Designing a nanobody against a fungal carbonic anhydrase

The target was carbonic anhydrase from Leotiomyceta: MAKALQASRAGTVVISCSDPRLNPYQVLGIDPNLRATMVRNAGGRVNEDVIKTLTVLQTIASPGTIAVMHHTDCGLTHVHDDDVKKALIKIAPEKEEAISSMKFGEIKNSVREDLELLRASPYINKDTQIVGLKYDINTGELSVVEERKSEL

The starting nanobody, numbered sequentially along its chain, was: QVQLVESGGGLVQAGGSLRLSCAASGFTSGTSTTHWYRQAPGKEREWVAAIQSRNGITHYADSVKGRFTISRDNAKNTVYLQMNSLKPEDTAVYYCNVIHINGGGNLYVYWGQGTQVTVSS

The predicted pose of the binder on its target:
Amino acid sequence: MAKALQASRAGTVVISCSDPRLNPYQVLGIDPNLRATMVRNAGGRVNEDVIKTLTVLQTIASPGTIAVMHHTDCGLTHVHDDDVKKALIKIAPEKEEAISSMKFGEIKNSVREDLELLRASPYINKDTQIVGLKYDINTGELSVVEERKSEL
Amino acid sequence: QVQLVESGGGLVQAGGSLRLSCAASGFTSGTSTTHWYRQAPGKEREWVAAIQSRNGITHYADSVKGRFTISRDNAKNTVYLQMNSLKPEDTAVYYCNVIHINGGGNLYVYWGQGTQVTVSS
Repeated sequence: MAKALQASRAGTVVISCSDPRLNPYQVLGIDPNLRATMVRNAGGRVNEDVIKTLTVLQTIASPGTIAVMHHTDCGLTHVHDDDVKKALIKIAPEKEEAISSMKFGEIKNSVREDLELLRASPYINKDTQIVGLKYDINTGELSVVEERKSEL
Repeated sequence: QVQLVESGGGLVQAGGSLRLSCAASGFTSGTSTTHWYRQAPGKEREWVAAIQSRNGITHYADSVKGRFTISRDNAKNTVYLQMNSLKPEDTAVYYCNVIHINGGGNLYVYWGQGTQVTVSS
């Protein structure tokens, strides 16, 4: 089964925020019967868990495109690390030292940061297309996030 | 090979109209979202409008709502931007951008070369 899926370099993996108002299939106009995999977390950020998931998907499906899509008005843009830590300390005060060292990230300009993480990773197939997308959940604007332009 | 060719730009007096075209060729079956962007000298590129091929839904930047209309002719595989009541602030190079997902589920991003719109007072 996995070898048959791996033989095709087709399909897109979309990394996006878990915000329930966001429907990545609808935003991108993807037919649910097409080969698109949705990987969702807080903020749609590329982290170690996402890299692991992509590695597994590369083994069984060998996607041609990885798209990182961040949207405006995401929960993380309204919550700072300190606010999350304070709430966690109330829940598990005995873990205060461990909580103090946690990082939850800032959403601002995060698409480019995440694209760089994917491109720098030795575990991501170099032939895979990597695309950054920014979606305005209030207006419906979907834009491509440009990489740094090469100097002429 | 996929190509996007913008046309219809030019010089027009304030209050006038222009119709931009984005002609696409080489696309296979699938779905596309076409965007118009514009970039004035010394400014960052600005999103203007979008249309999705699958459902025909359109979106507009606040700065152009009521003045610009995006549409698609499926038979010609061409997207249009009708620009009415043009202002000097609309002066820019206008770019067509297509996000295409083909029948195999692969996502591709294409850009045209741009067409100049100049609005004089």

Binding was never measured, and every structure and outcome here came from computer prediction.

The first variant, His59→Leu + Gly105→Ile, was predicted to bind worse than the starting design. In CDR2, His59 had hydrogen-bonded to the backbone of target Thr139 and rested against Gly140. In CDR3, Gly105 had used its backbone to hydrogen-bond with target Thr12. A branched side chain may have hindered that close approach, but the variant could not be placed reliably, and neither mutation was tested alone.

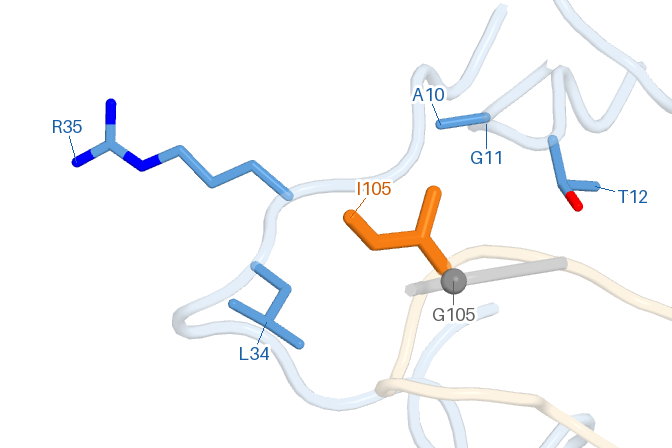
Gly105→Ile near target Gly11 and Thr12, with the old side chain in gray, the new one in orange and target residues in blue. In every panel, a dashed line is a polar contact in that particular model; only those that persist from model to model count as bonds in the text.

With Gln52→His, the modelled interaction got weaker. This CDR2 glutamine had only grazed the target from Gln26 to Gly29, and the histidine version had no dependable binding position. Perhaps a rigid ring suited the spot less than a flexible amide, though such light contacts explained little.

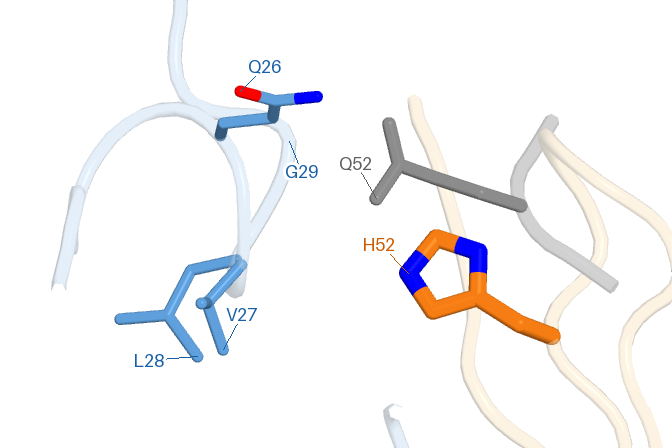
Gln52→His beside target Gln26, Val27, Leu28 and Gly29.

Thr33→Ile + Ile101→Lys was expected to hurt. Thr33, in CDR1, had hardly reached target Leu28, whereas Ile101, in CDR3, had leaned on target Ile30. No clear complex emerged, but putting a charge into that hydrophobic contact was a plausible cost.

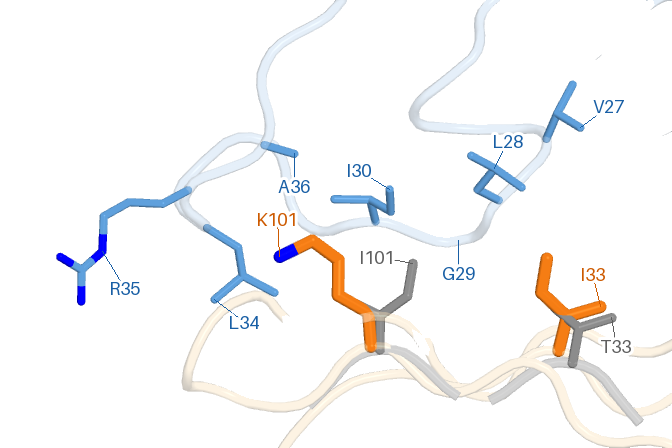
Thr33→Ile + Ile101→Lys near target Leu28, Gly29 and Ile30.

Arg54→Leu left predicted binding about the same. The CDR2 arginine had lain against target Asp31, and leucine's placement was uncertain. Opposite charges side by side can look important, yet this pair apparently added little in the starting design.

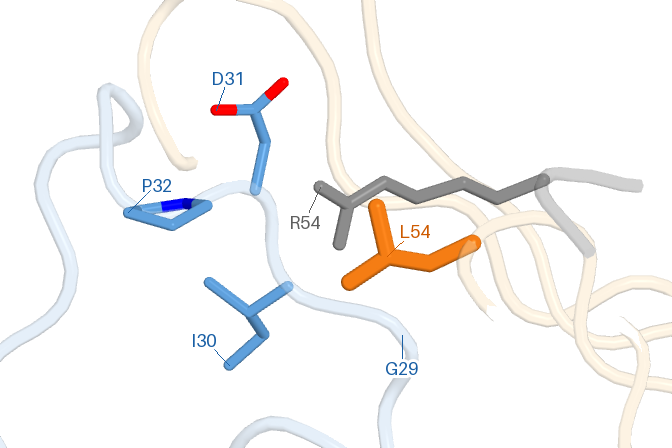
Arg54→Leu beside target Ile30, Asp31 and Pro32.

Thr31→Leu + Ile101→Arg was predicted to bind worse, with no trustworthy arrangement of the two proteins. The nanobody's Thr31, in CDR1, had just brushed target Gly29. Again a positive charge had replaced the isoleucine touching target Ile30, suggesting a hydrophobic preference at 101, although both attempts included a second mutation.

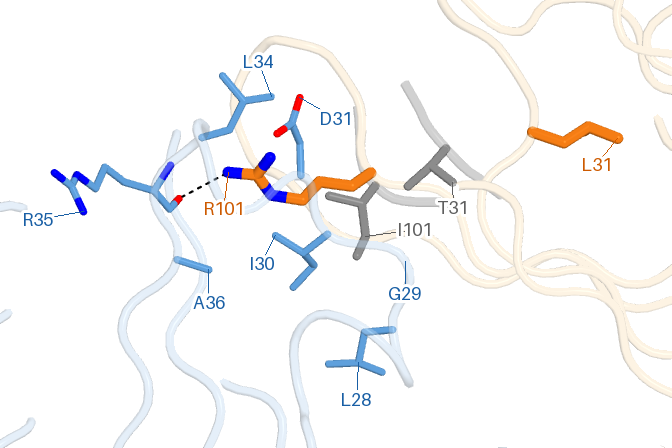
Thr31→Leu + Ile101→Arg near target Gly29, Ile30 and Asp31.

His59→Asn + Leu107→Ile made the modelled interaction far stronger, and this became the running best. Asn59 sat against target Thr139 and Gly140 without histidine's hydrogen bond. In CDR3, Leu107 had touched target Thr12 and Thr65 and bonded to them through its backbone. Ile107 instead lay against Thr65 and Val131, with a backbone hydrogen bond to target Gln129. Isoleucine branches close to the backbone and favors extended conformations, which may have suited this strand surface.

The whole nanobody shifted too. Its Thr31 settled against target Gly29, and in the framework, Tyr37 gained a hydrogen bond to target Glu141 while Trp47 reached target Thr139. Asn106 lost its bond to the backbone of target Gly11, and Val109 left target Val131. The gain belonged to the pair of mutations and may have reflected this wider reseating.

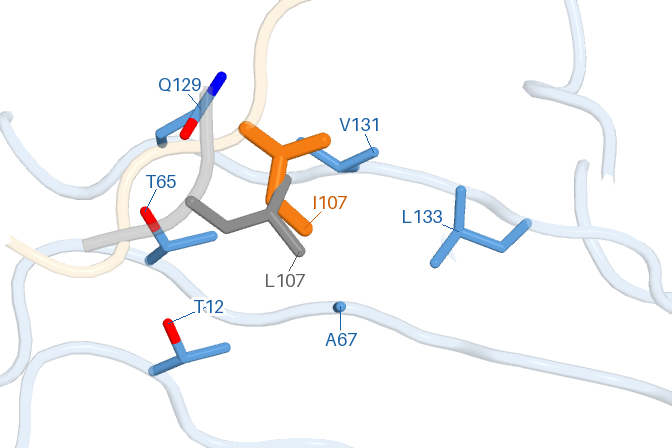
Leu107→Ile among target Thr12, Thr65, Gln129 and Val131.

Gln52→Lys + Ile107→Leu was predicted to bind far worse than the new running best, and its position on the target was unresolved. After the shift, Gln52 had hydrogen-bonded to the backbone of target Leu28 and touched Gly29. Lysine removed that amide, while leucine changed the shape presented to target Thr65 and Val131. Either could have been costly.

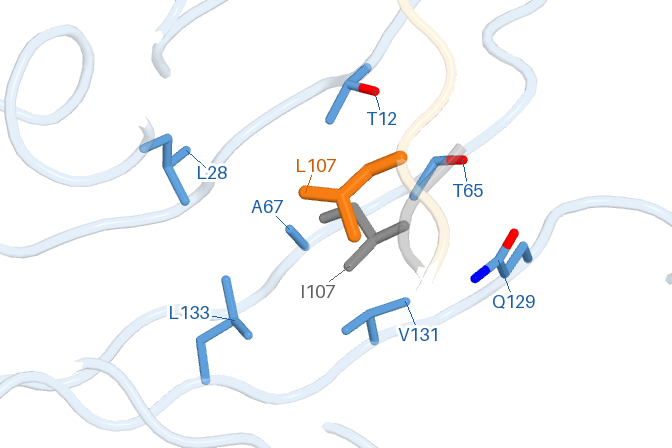
Ile107→Leu near target Thr65, Gln129 and Val131.

Ile99→Trp + Gly105→Ser was also expected to hurt badly. Ile99, in CDR3, had rested along target Leu142, Ser143 and Val144, and the backbone of Gly105 had bonded to target Thr12 and Thr65. With no reliable complex to inspect, one could only infer that tryptophan was too bulky or that serine disturbed the loop.

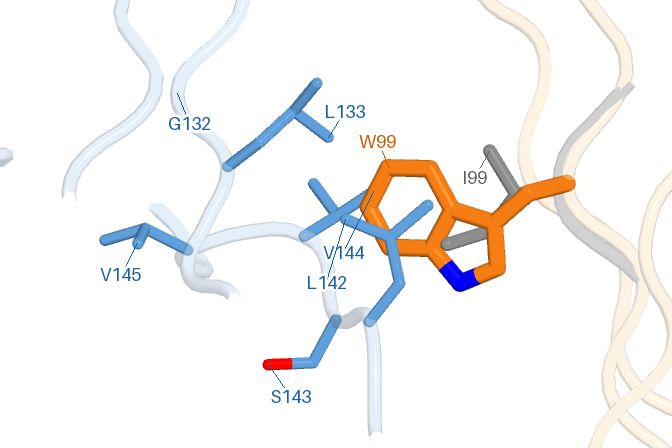
Ile99→Trp near target Leu142, Ser143 and Val144, with the variant laid onto the earlier design's pose.

The modelled interaction got much weaker with Thr33→Asp + Gly104→Asn, and no convincing fit was found. The nanobody's Thr33 had been at the fringe of target Val27 and Leu142, a greasy neighborhood for a carboxylate. Gly104, in CDR3, had made a backbone hydrogen bond to target Arg9, possibly using a conformation easier for glycine.

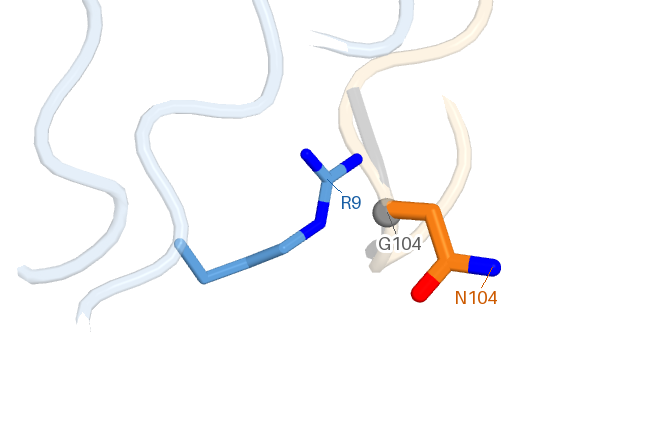
Gly104→Asn near target Arg9, with the variant superimposed on the earlier design's pose.

Ile99→Leu + Ile107→Leu was predicted to bind far worse. The isoleucines had covered target Leu142 to Val144 and target Thr65 and Val131, respectively, and the variant had no well-defined placement. Leucine matches isoleucine in size and hydrophobic character, so shape probably mattered at one or both positions.

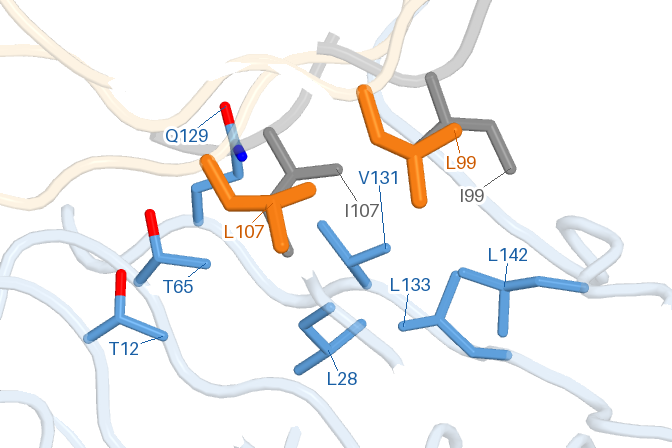
Ile99→Leu + Ile107→Leu near target Thr65, Val131 and Leu142.

Asn59→Gln alone was expected to hurt severely. Asparagine had fitted against target Thr139 and Gly140, whereas glutamine left the binding arrangement in doubt. The amide was kept and only a methylene added, which suggested little tolerance for extra length against this target loop.

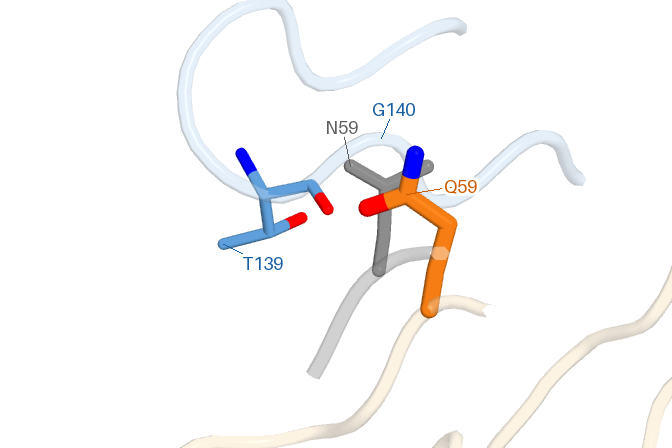
Asn59→Gln beside target Thr139 and Gly140.

Gln52→Glu + Asn106→Gln was predicted to bind much worse and yielded no credible complex. Gln52 had bonded to the backbone of target Leu28, and Asn106, in CDR3, to target Thr65. Glutamate cannot donate a hydrogen bond to a backbone carbonyl as glutamine can, a possible explanation that the accompanying mutation left unconfirmed.

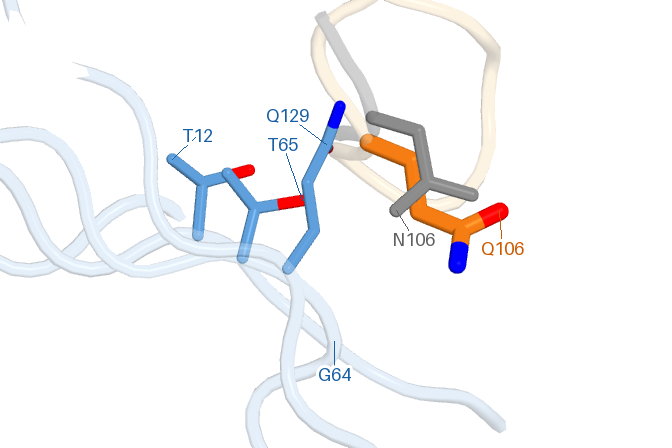
Asn106→Gln near target Gly64, Thr65 and Gln129.

Gly103→Ile + Tyr110→Arg, both in CDR3, was predicted to bind better, and both mutations were carried forward. Gly103 had scarcely met target Leu34, while isoleucine offered a side chain that rested on target Asn33. Neither residue at 110 held a steady target contact. Elsewhere, Arg54 gained contact with target Gly29, and Asn106 lost its bond to target Thr65. The added surface at 103 was the more visible explanation, but its share was not isolated.

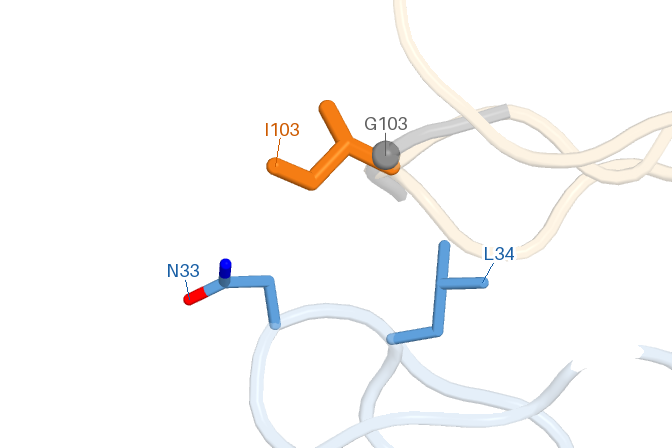
Gly103→Ile beside target Asn33 and Leu34.

Against this running best, Asn59→Ile + Gly104→Phe made the modelled interaction far weaker, with no secure placement. Asn59 had lain against target Thr139 and Gly140, and Gly104 now formed a backbone-to-backbone hydrogen bond with target Gly11. Both sites seemed to involve a close approach that a branched or aromatic side chain could obstruct.

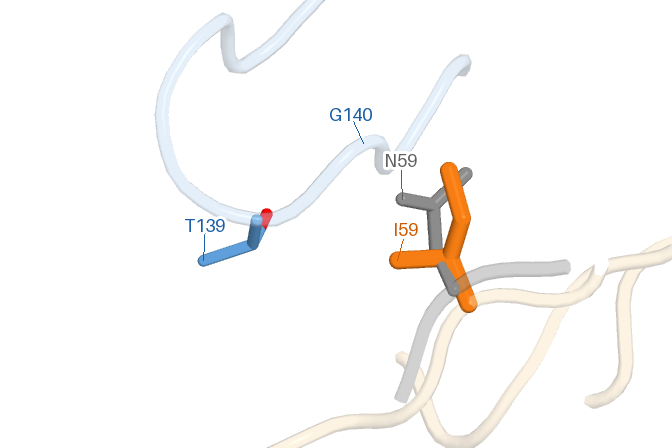
Asn59→Ile beside target Thr139 and Gly140.

Thr31→Ala + Asn102→Asp was expected to hurt greatly. The nanobody's Thr31 had touched target Gly29 and Leu34, and alanine kept only Gly29. In CDR3, residue 102 skimmed target Leu34 both before and after. Lost packing and a new charge near a leucine might have contributed, but these modest changes did not fully explain so large a drop.

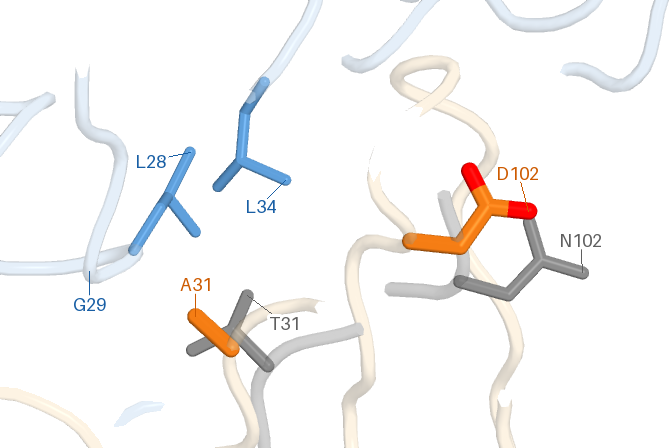
Thr31→Ala + Asn102→Asp near target Leu28, Gly29 and Leu34.

Ile99→Val + Ile103→Leu was predicted to bind far worse and could not be positioned with any certainty. Valine shortened the side chain lying along target Leu142 to Val144, and leucine reshaped the one against target Asn33. Once more, staying hydrophobic was apparently not enough.

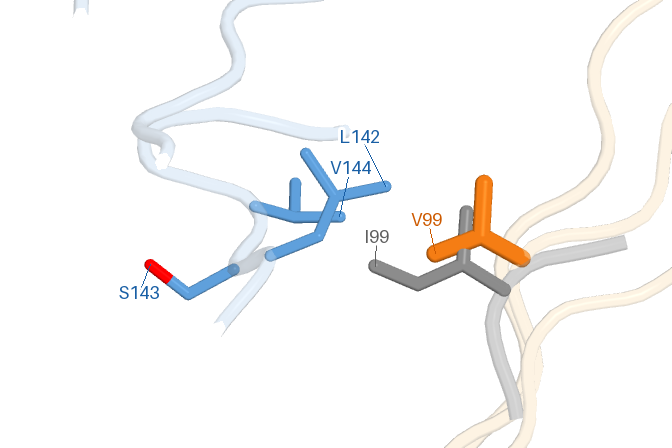
Ile99→Val beside target Leu142, Ser143 and Val144.

With Asn106→Arg, the modelled interaction got stronger, giving a new running best. By then, Asn106 had only faint contact with target Gly64, Thr65 and Gln129. Arginine lay against Gln129, so its longer reach probably made use of a position that had been doing little. No salt bridge was seen.

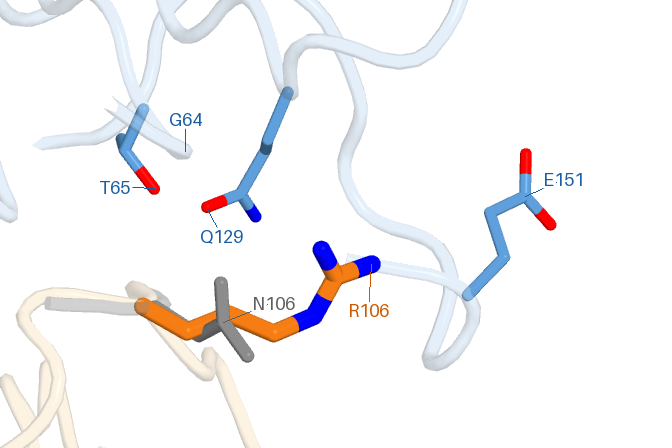
Asn106→Arg near target Gly64, Thr65, Gln129 and Glu151.

His35→Met + Ile99→Phe made no appreciable difference to predicted binding and was not kept. His35, in CDR1, had touched target Leu142 and hydrogen-bonded to its backbone, whereas methionine hardly reached it. Phe99 kept target Leu142 and Val144, gave up Ser143 and gained Leu28 and Leu133, while the nanobody's Ile101 lost target Leu28. Broader hydrophobic contact may have offset the losses.

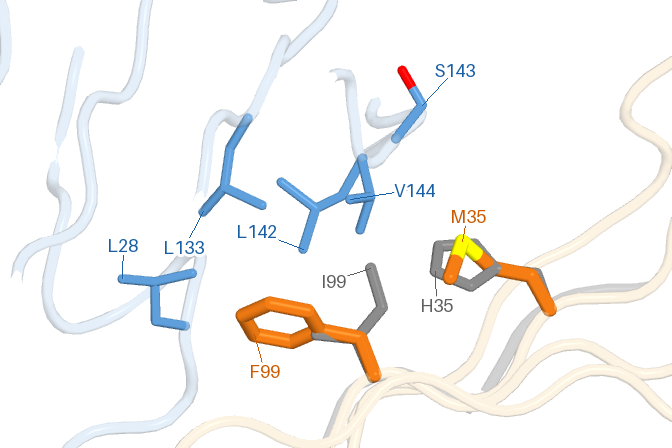
His35→Met + Ile99→Phe near target Leu28, Leu133, Leu142 and Val144.

The best design overall carried His59→Asn + Gly103→Ile + Asn106→Arg + Leu107→Ile + Tyr110→Arg. It was predicted to bind far better than the start, with a confidently modelled interface in which Arg110 now hydrogen-bonded to the backbone of target Leu152.

Its sequence was: QVQLVESGGGLVQAGGSLRLSCAASGFTSGTSTTHWYRQAPGKEREWVAAIQSRNGITNYADSVKGRFTISRDNAKNTVYLQMNSLKPEDTAVYYCNVIHINIGGRIYVRWGQGTQVTVSS

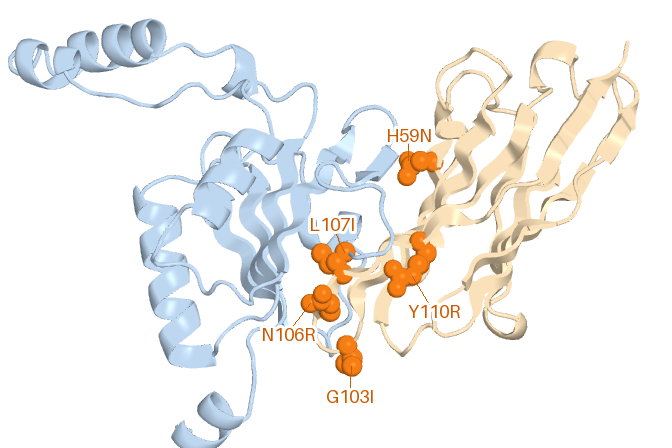
The whole final complex, with the target in pale blue, the nanobody in pale orange and side chains that differ from the start as orange spheres.

Taken together, the predictions favored a CDR3 with well-fitted hydrophobic side chains: Ile99 along target Leu142 to Val144, Ile101 on target Leu28, Ile103 on target Asn33 and Leu34, and Ile107 on target Thr65 and Val131. Phenylalanine at 99 was tolerated alongside Met35. They also favored glycine at 104 and 105, where the backbone approached the target, and arginine's reach from 106 to target Gln129.

Outside CDR3, they favored compact Asn59 against target Thr139 and Gly140, and polar side chains that bonded to the target's backbone: Thr31 to target Gly29, Gln52 to target Leu28 and, less decisively, His35 to target Leu142. Framework Tyr37 and Trp47 met target Glu141, though neither was varied.

The clearest things to avoid were glutamine at 59 and histidine at 52, each tested alone. Paired mutations argued more tentatively against charge at 33, 52, 101 or 102, side chains at 104 or 105, and leucine or valine in place of the fitted isoleucines. In these models, the target seemed to ask for the right shape as much as the right chemistry.